Nanobody substitutions at an interface with YjbR

The target is the YjbR protein from Pseudonocardiaceae.

Target sequence: MVSAEDFRDLALNLLESEEVETWGHPTFRVGDKMFAAMDGDGHRATVKATPEEQEALIAAAPQTYAVADYVGRYGWVSVDLRVADPKEIAELVREAWRRTAPKRLVDRHDAAESRSVQ

Starting nanobody, numbered sequentially along the chain: QVQLQESGGGLVQAGGSLRLSCTTSGFTDSGYTMSWFRQAPGEEREFVGEISVSSGSTRYADSVKGRFTISRDNAKNTFYLQMNSLKTEDTAVYYCARRPFLAGPSDRELYDPWGQGTQVTVSS

In silico complex, binder last:
Amino acid sequence: MVSAEDFRDLALNLLESEEVETWGHPTFRVGDKMFAAMDGDGHRATVKATPEEQEALIAAAPQTYAVADYVGRYGWVSVDLRVADPKEIAELVREAWRRTAPKRLVDRHDAAESRSVQ
Amino acid sequence: QVQLQESGGGLVQAGGSLRLSCTTSGFTDSGYTMSWFRQAPGEEREFVGEISVSSGSTRYADSVKGRFTISRDNAKNTFYLQMNSLKTEDTAVYYCARRPFLAGPSDRELYDPWGQGTQVTVSS
Repeated sequence: MVSAEDFRDLALNLLESEEVETWGHPTFRVGDKMFAAMDGDGHRATVKATPEEQEALIAAAPQTYAVADYVGRYGWVSVDLRVADPKEIAELVREAWRRTAPKRLVDRHDAAESRSVQ
Repeated sequence: QVQLQESGGGLVQAGGSLRLSCTTSGFTDSGYTMSWFRQAPGEEREFVGEISVSSGSTRYADSVKGRFTISRDNAKNTFYLQMNSLKTEDTAVYYCARRPFLAGPSDRELYDPWGQGTQVTVSS
């Protein structure tokens, strides 16, 4: 399971990520573009992915993943954080950020990750 | 499959007023916001203003604040842009577009659908 606070930490630890409250919901942005959001009670998250990844996640764990409301046709995934695997969510959020962030930030992230692997 | 159609564009003298309409072909639920954009020749589309379907709250670009007003008529599935005190720099093609309520103005890829646009020309 992933708490709302855990999810928030995963999103905000990515380079230049910011939380912007939109209509009472936390949204997570880089370069003013959304890559993730939570519902108002923190039980579900909406995360940017691809249609192919969305299909695969739902097929593998339909109790955890669903087509996101309103944006699901673009490959966004709805996640039940109460039953989600923390390692899988961390990877999903990182990939959402990578797809959204400017190349400069992705390159800086990759360079920092290489230096910290020892 | 929802479609949007703008109407009400035309030629108007500076200082005049014009009301644009955006009619939706189907139900638009409370999870959406309706936005107006404009595009002058050779420029990118510029945010003008928007209205939340759920709350009726509005917001506007600084360049039009105090002159433009967005409203809705839910019975007609229609949203309006009332433009007062028009200036020649307001000349543009005006578009309405629908977005998920969580998206922001920079999330243009999440706007669906867009209308075809209506021309507004403000003469001096």

All structures here are computed, and each effect on binding is a prediction drawn from the modelled interface, not a measurement.

Problem: The nanobody's Phe101, in CDR3, rests against target Trp23 and His25, with a backbone hydrogen bond to Trp23. What does p.Phe101Tyr do?

Solution: Predicted affinity rises, and this mutant becomes the current lead. Tyr101 keeps target His25 but trades Trp23 for Tyr70, while binder Leu102 loses target Thr27. The hydroxyl-bearing ring may sit better toward Tyr70.

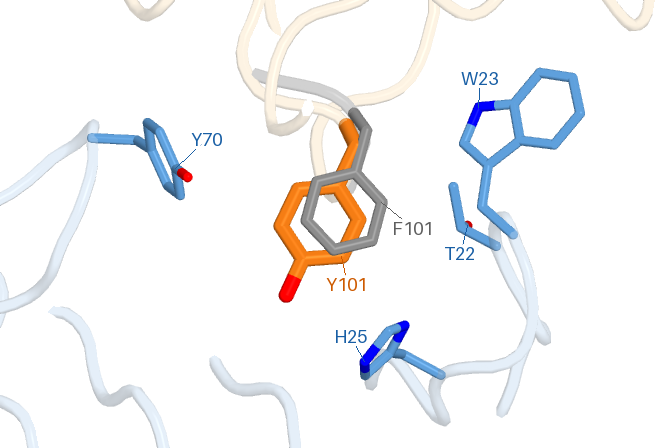
The p.Phe101Tyr site, with the old side chain gray, the new one orange, and target Thr22, Trp23, His25 and Tyr70 blue. The close-ups each come from a single predicted structure, whose polar contacts are dashed; the text goes by what most predictions agree on, which may be fewer bonds.

Problem: Leu110 in CDR3 nestles against target Val71, Tyr74 and Trp76. How does p.Leu110Val fare?

Solution: Predicted affinity falls sharply, so the current lead stands. No reliable binding pose emerges. Valine is also hydrophobic, but is probably too short to fill this patch.

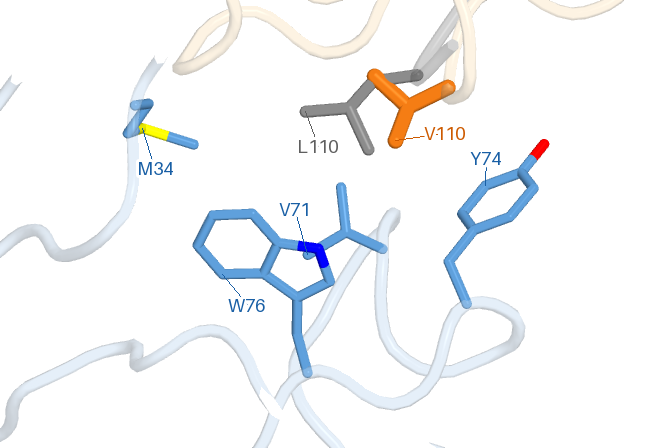
The p.Leu110Val site with target Met34, Val71, Tyr74 and Trp76.

Problem: Thr33 in CDR1 grazes target Trp23, Ser52 in CDR2 lies against it, and Glu109 in CDR3 forms a salt bridge with target Lys33. What follows from combining p.Thr33Ser, p.Ser52Asp and p.Glu109Asp?

Solution: The predicted effect is strongly negative, and none is kept. The complex cannot be modelled with confidence. A shorter acid may miss Lys33, or a charge may be unwelcome beside Trp23, but the causes cannot be separated.

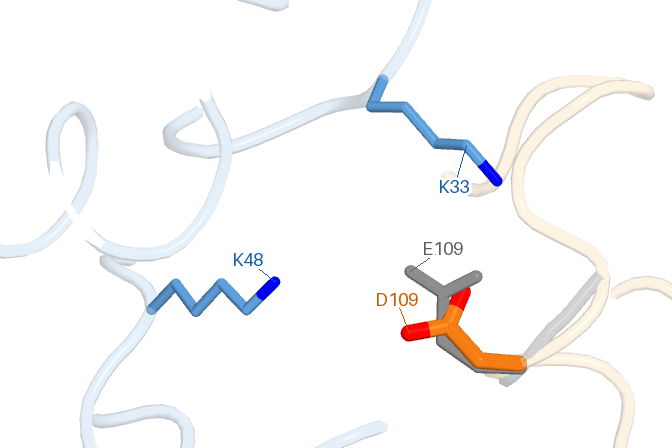
The p.Glu109Asp site with target Lys33 and Lys48.

Problem: Asp107 in CDR3 makes a salt bridge to target Arg29 and a hydrogen bond to the backbone of target Met34. What happens with p.Asp107Ser?

Solution: Aspartate stays, because predicted affinity falls steeply. The mutant's placement is uncertain. Serine can hydrogen-bond, but its lack of charge probably leaves Arg29 without a partner.

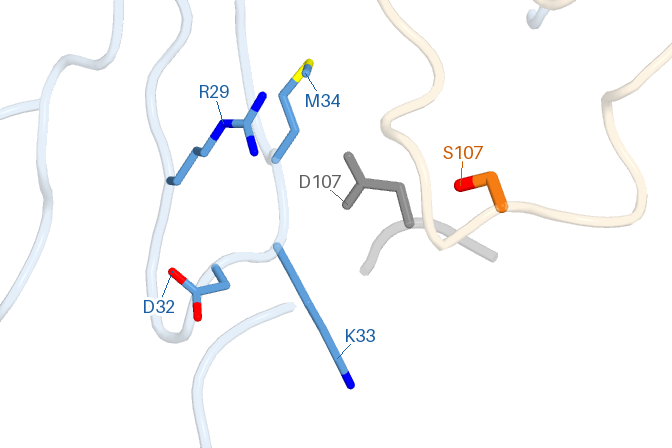
The p.Asp107Ser site with target Arg29, Asp32, Lys33 and Met34.

Problem: Tyr111 in CDR3 only brushes target Tyr74. What comes of p.Tyr111Ala?

Solution: The predicted effect is positive, and Ala111 joins the current lead. It makes a backbone hydrogen bond with Tyr74, perhaps because removing the ring lets the loop settle. Elsewhere, binder Glu50 meets target Trp23, binder Pro100 leaves target Tyr70, and binder Arg108 approaches the like-charged target Lys33.

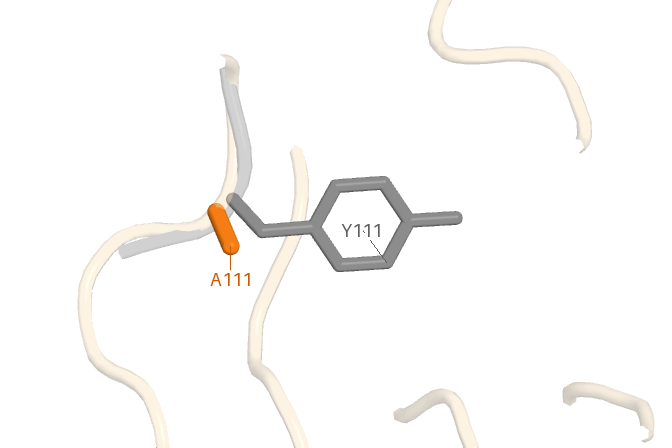
The p.Tyr111Ala site, with no target residue near enough to draw.

Problem: In CDR3, Tyr101 touches target His25 and Tyr70, and Ala111 has its backbone bond to target Tyr74. Binder Leu102 fits against target His25, Met34 and Ala37, with a backbone hydrogen bond to Arg29. What do p.Tyr101Arg, p.Leu102Phe and p.Ala111Arg do together?

Solution: Predicted affinity falls far below that of the current lead, which is retained. There is no dependable pose to inspect. The arginines may be repelled by the target's nearby positive charges, and phenylalanine may crowd leucine's site.

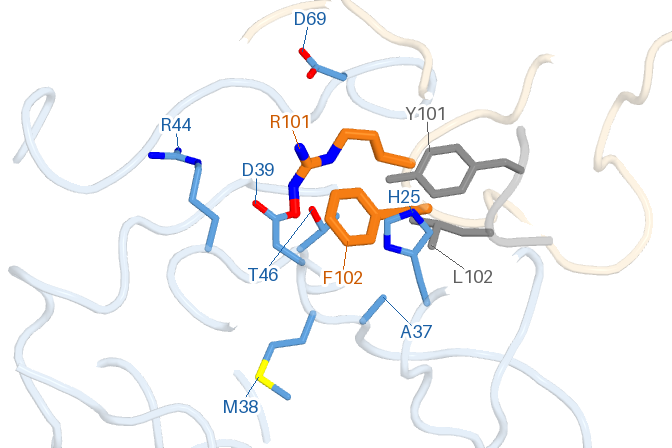
The p.Leu102Phe and p.Tyr101Arg sites, with target residues including His25, Ala37, Asp39 and Arg44.

Problem: Binder Leu102 has those same contacts, Leu110 touches target Val71 and Tyr74, and Asp112, also in CDR3, forms a salt bridge with target Arg73. How does a mutant with p.Leu102Phe, p.Leu110Gly and p.Asp112Arg compare?

Solution: It is set aside, with a strongly negative predicted effect. No trustworthy complex results. Added bulk at 102, lost packing at 110 and a positive charge facing Arg73 could each contribute.

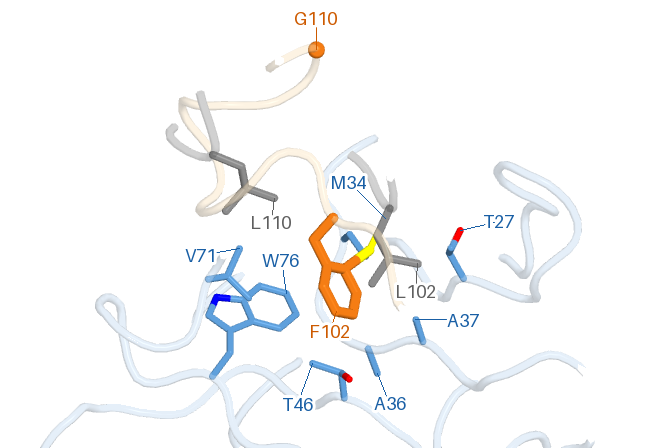
The p.Leu102Phe and p.Leu110Gly sites, with target residues including Met34, Ala37, Val71 and Trp76.

Problem: Binder Asp107 and Asp112 pair with target Arg29 and Arg73 respectively, while binder Leu110 covers target Val71 and Tyr74. What is the effect of p.Asp107Trp, p.Leu110Val and p.Asp112Lys?

Solution: Predicted affinity falls heavily, and the current lead is unchanged. The nanobody cannot be placed reliably. Val110 is already unfavorable alone, and removing both acids probably adds to the cost.

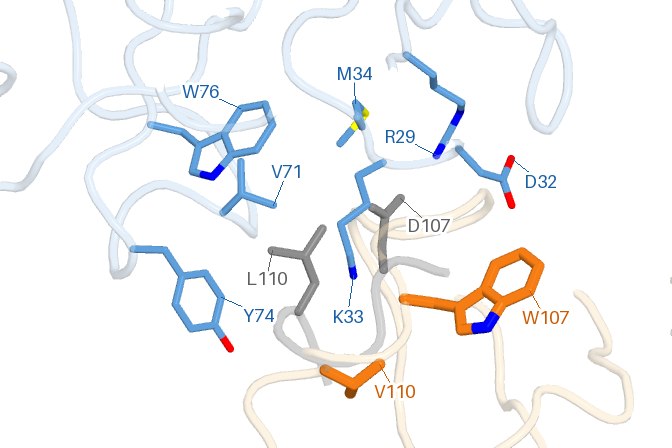
The p.Leu110Val and p.Asp107Trp sites, overlaid on the earlier design's pose, with target residues including Arg29, Met34, Val71 and Tyr74.

Problem: Binder Glu109 pairs with target Lys33. What does p.Glu109Ile do?

Solution: The predicted effect is negative by a wide margin, so glutamate remains. The binding pose is unresolved. Isoleucine cannot form a salt bridge, and this site plausibly needs both charge and reach.

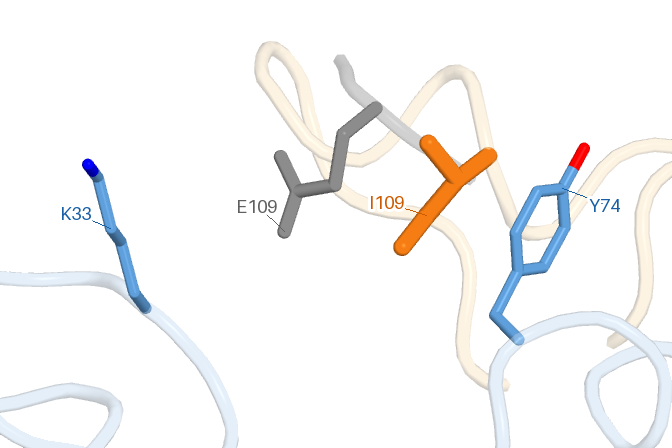
The p.Glu109Ile site with target Lys33 and Tyr74.

Problem: In the current lead, Thr33 of CDR1 sits against target Trp23. How does p.Thr33Tyr fare?

Solution: A large fall in predicted affinity keeps threonine in place. No convincing pose is available to explain it, though a bulky ring may not fit beside Trp23.

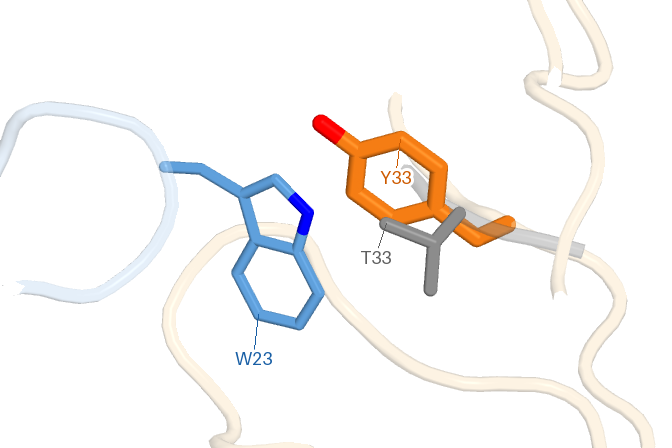
The p.Thr33Tyr site with target Trp23.

Problem: Tyr32 in CDR1 touches target Tyr70, binder Ser52 touches target Trp23, and binder Tyr101 spans target His25 and Tyr70. What results from p.Tyr32Trp, p.Ser52Thr and p.Tyr101Asn?

Solution: Predicted affinity falls sharply, and all three are dropped. Trp32 and Thr52 keep their partners, but Asn101 contacts Trp23 instead of His25 and Tyr70. Binder Thr33 also leaves Trp23, and binder Ala111 loses its backbone bond. Losing the ring at 101 may matter, although it is not tested alone.

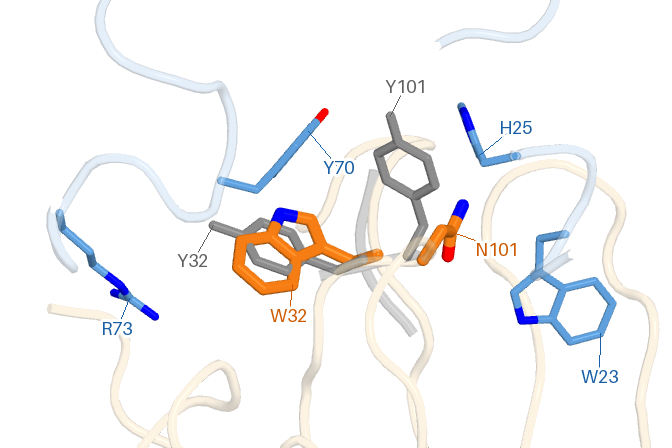
The p.Tyr101Asn and p.Tyr32Trp sites with target Trp23, His25, Tyr70 and Arg73.

Problem: Ser52 and Arg59 in CDR2 both touch target Trp23, and Arg108 in CDR3 lies near target Lys33. What results from p.Ser52Leu, p.Arg59Phe and p.Arg108Lys?

Solution: Predicted affinity rises, and all three enter the current lead. Leu52 and Phe59 lie against Trp23, while Lys108 has no lasting target contact. Binder Glu50 gains a hydrogen bond to Trp23, Pro100 regains target Tyr70, and Leu110 adds a backbone bond to target Tyr74. A more hydrophobic setting for the indole and less charge repulsion may both help, but no single substitution can be credited.

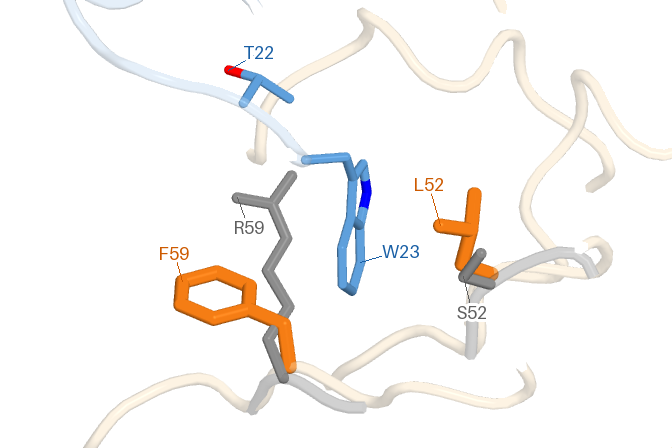
The p.Arg59Phe and p.Ser52Leu sites with target Thr22 and Trp23.

Problem: Binder Leu102 contacts target His25, Met34 and Ala37, and has a backbone bond to target Arg29. What happens with p.Leu102Gly?

Solution: Leucine is retained, as the predicted effect is strongly negative. Gly102 preserves the backbone bond but none of the packing, and binder Tyr101 and Leu110 lose target Tyr70 and Tyr74 respectively. Despite new contacts elsewhere, the loop seems to need this side chain as an anchor.

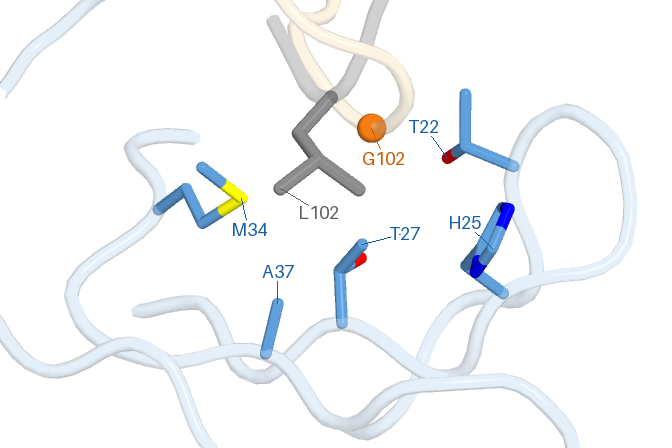
The p.Leu102Gly site with target Thr22, His25, Thr27, Met34 and Ala37.

Problem: Binder Asp112 lies against target Arg73 in a salt bridge. What does p.Asp112Gly do?

Solution: Predicted affinity falls a long way, leaving the current lead in place. Gly112 makes no stable contact, and binder Glu50 loses its hydrogen bond to target Trp23. New contacts from binder Tyr101 and Leu102 apparently cannot replace the charge pair.

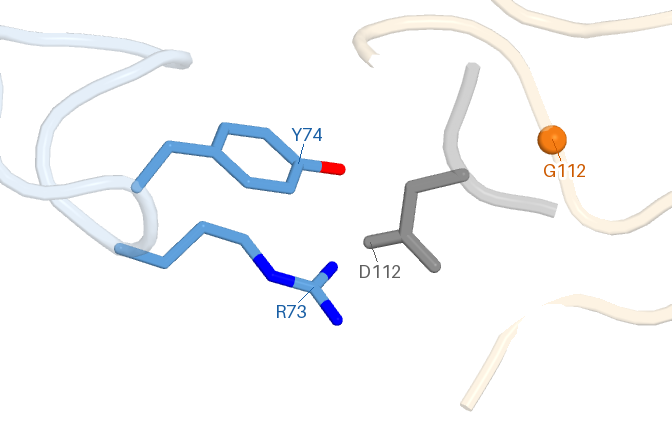
The p.Asp112Gly site with target Arg73 and Tyr74.

Problem: Leu52 and Ser57 in CDR2 touch target Trp23. Binder Leu110 covers target Val71 and Tyr74, with a backbone bond to the latter. How do p.Leu52His, p.Ser57Thr and p.Leu110Tyr fare together?

Solution: The predicted effect is strongly negative, and none carries forward. His52 and Thr57 still touch Trp23, and Tyr110 adds packing and a hydrogen bond to target Trp76. However, the backbone bond to Tyr74 disappears, and Trp23 loses its bond to binder Glu50 and its contact with binder Phe59. The new side chains may displace their neighbors.

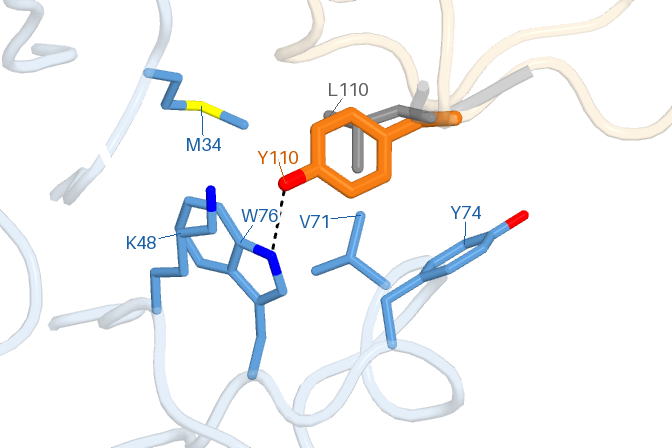
The p.Leu110Tyr site with target Met34, Lys48, Val71, Tyr74 and Trp76.

The best design overall carries p.Ser52Leu, p.Arg59Phe, p.Phe101Tyr, p.Arg108Lys and p.Tyr111Ala. Its interface is confidently modelled, and its predicted affinity is far above that of the start.

Final sequence: QVQLQESGGGLVQAGGSLRLSCTTSGFTDSGYTMSWFRQAPGEEREFVGEILVSSGSTFYADSVKGRFTISRDNAKNTFYLQMNSLKTEDTAVYYCARRPYLAGPSDKELADPWGQGTQVTVSS

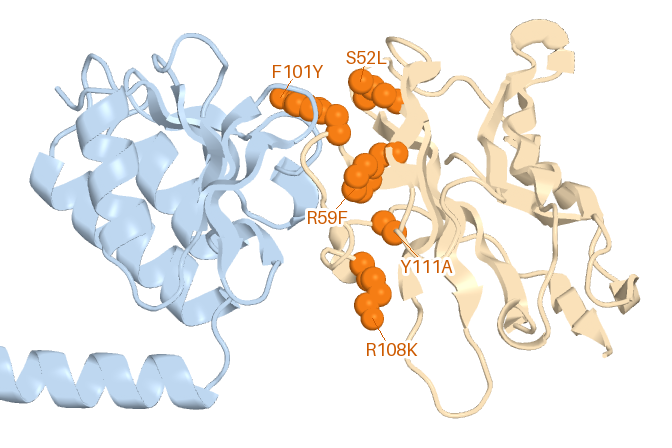
The whole final complex, with the target pale blue, the binder pale orange, and side chains that differ from the start as orange spheres.

For this target, the predictions favor a CDR3 that combines acids with hydrophobic anchors. Binder Asp107, Glu109 and Asp112 pair with target Arg29, Lys33 and Arg73 respectively. Leucine suits binder position 102, against target His25, Met34 and Ala37, and position 110, against target Val71 and Tyr74. Tyrosine is preferred over phenylalanine at 101, and alanine over tyrosine at 111. Around target Trp23, the predictions favor a compact binder Thr33 and hydrophobic Leu52 and Phe59, though the latter two are supported only as a group with Lys108. They disfavor removing any of the three acids, shortening either CDR3 leucine, or placing a large ring at binder position 33.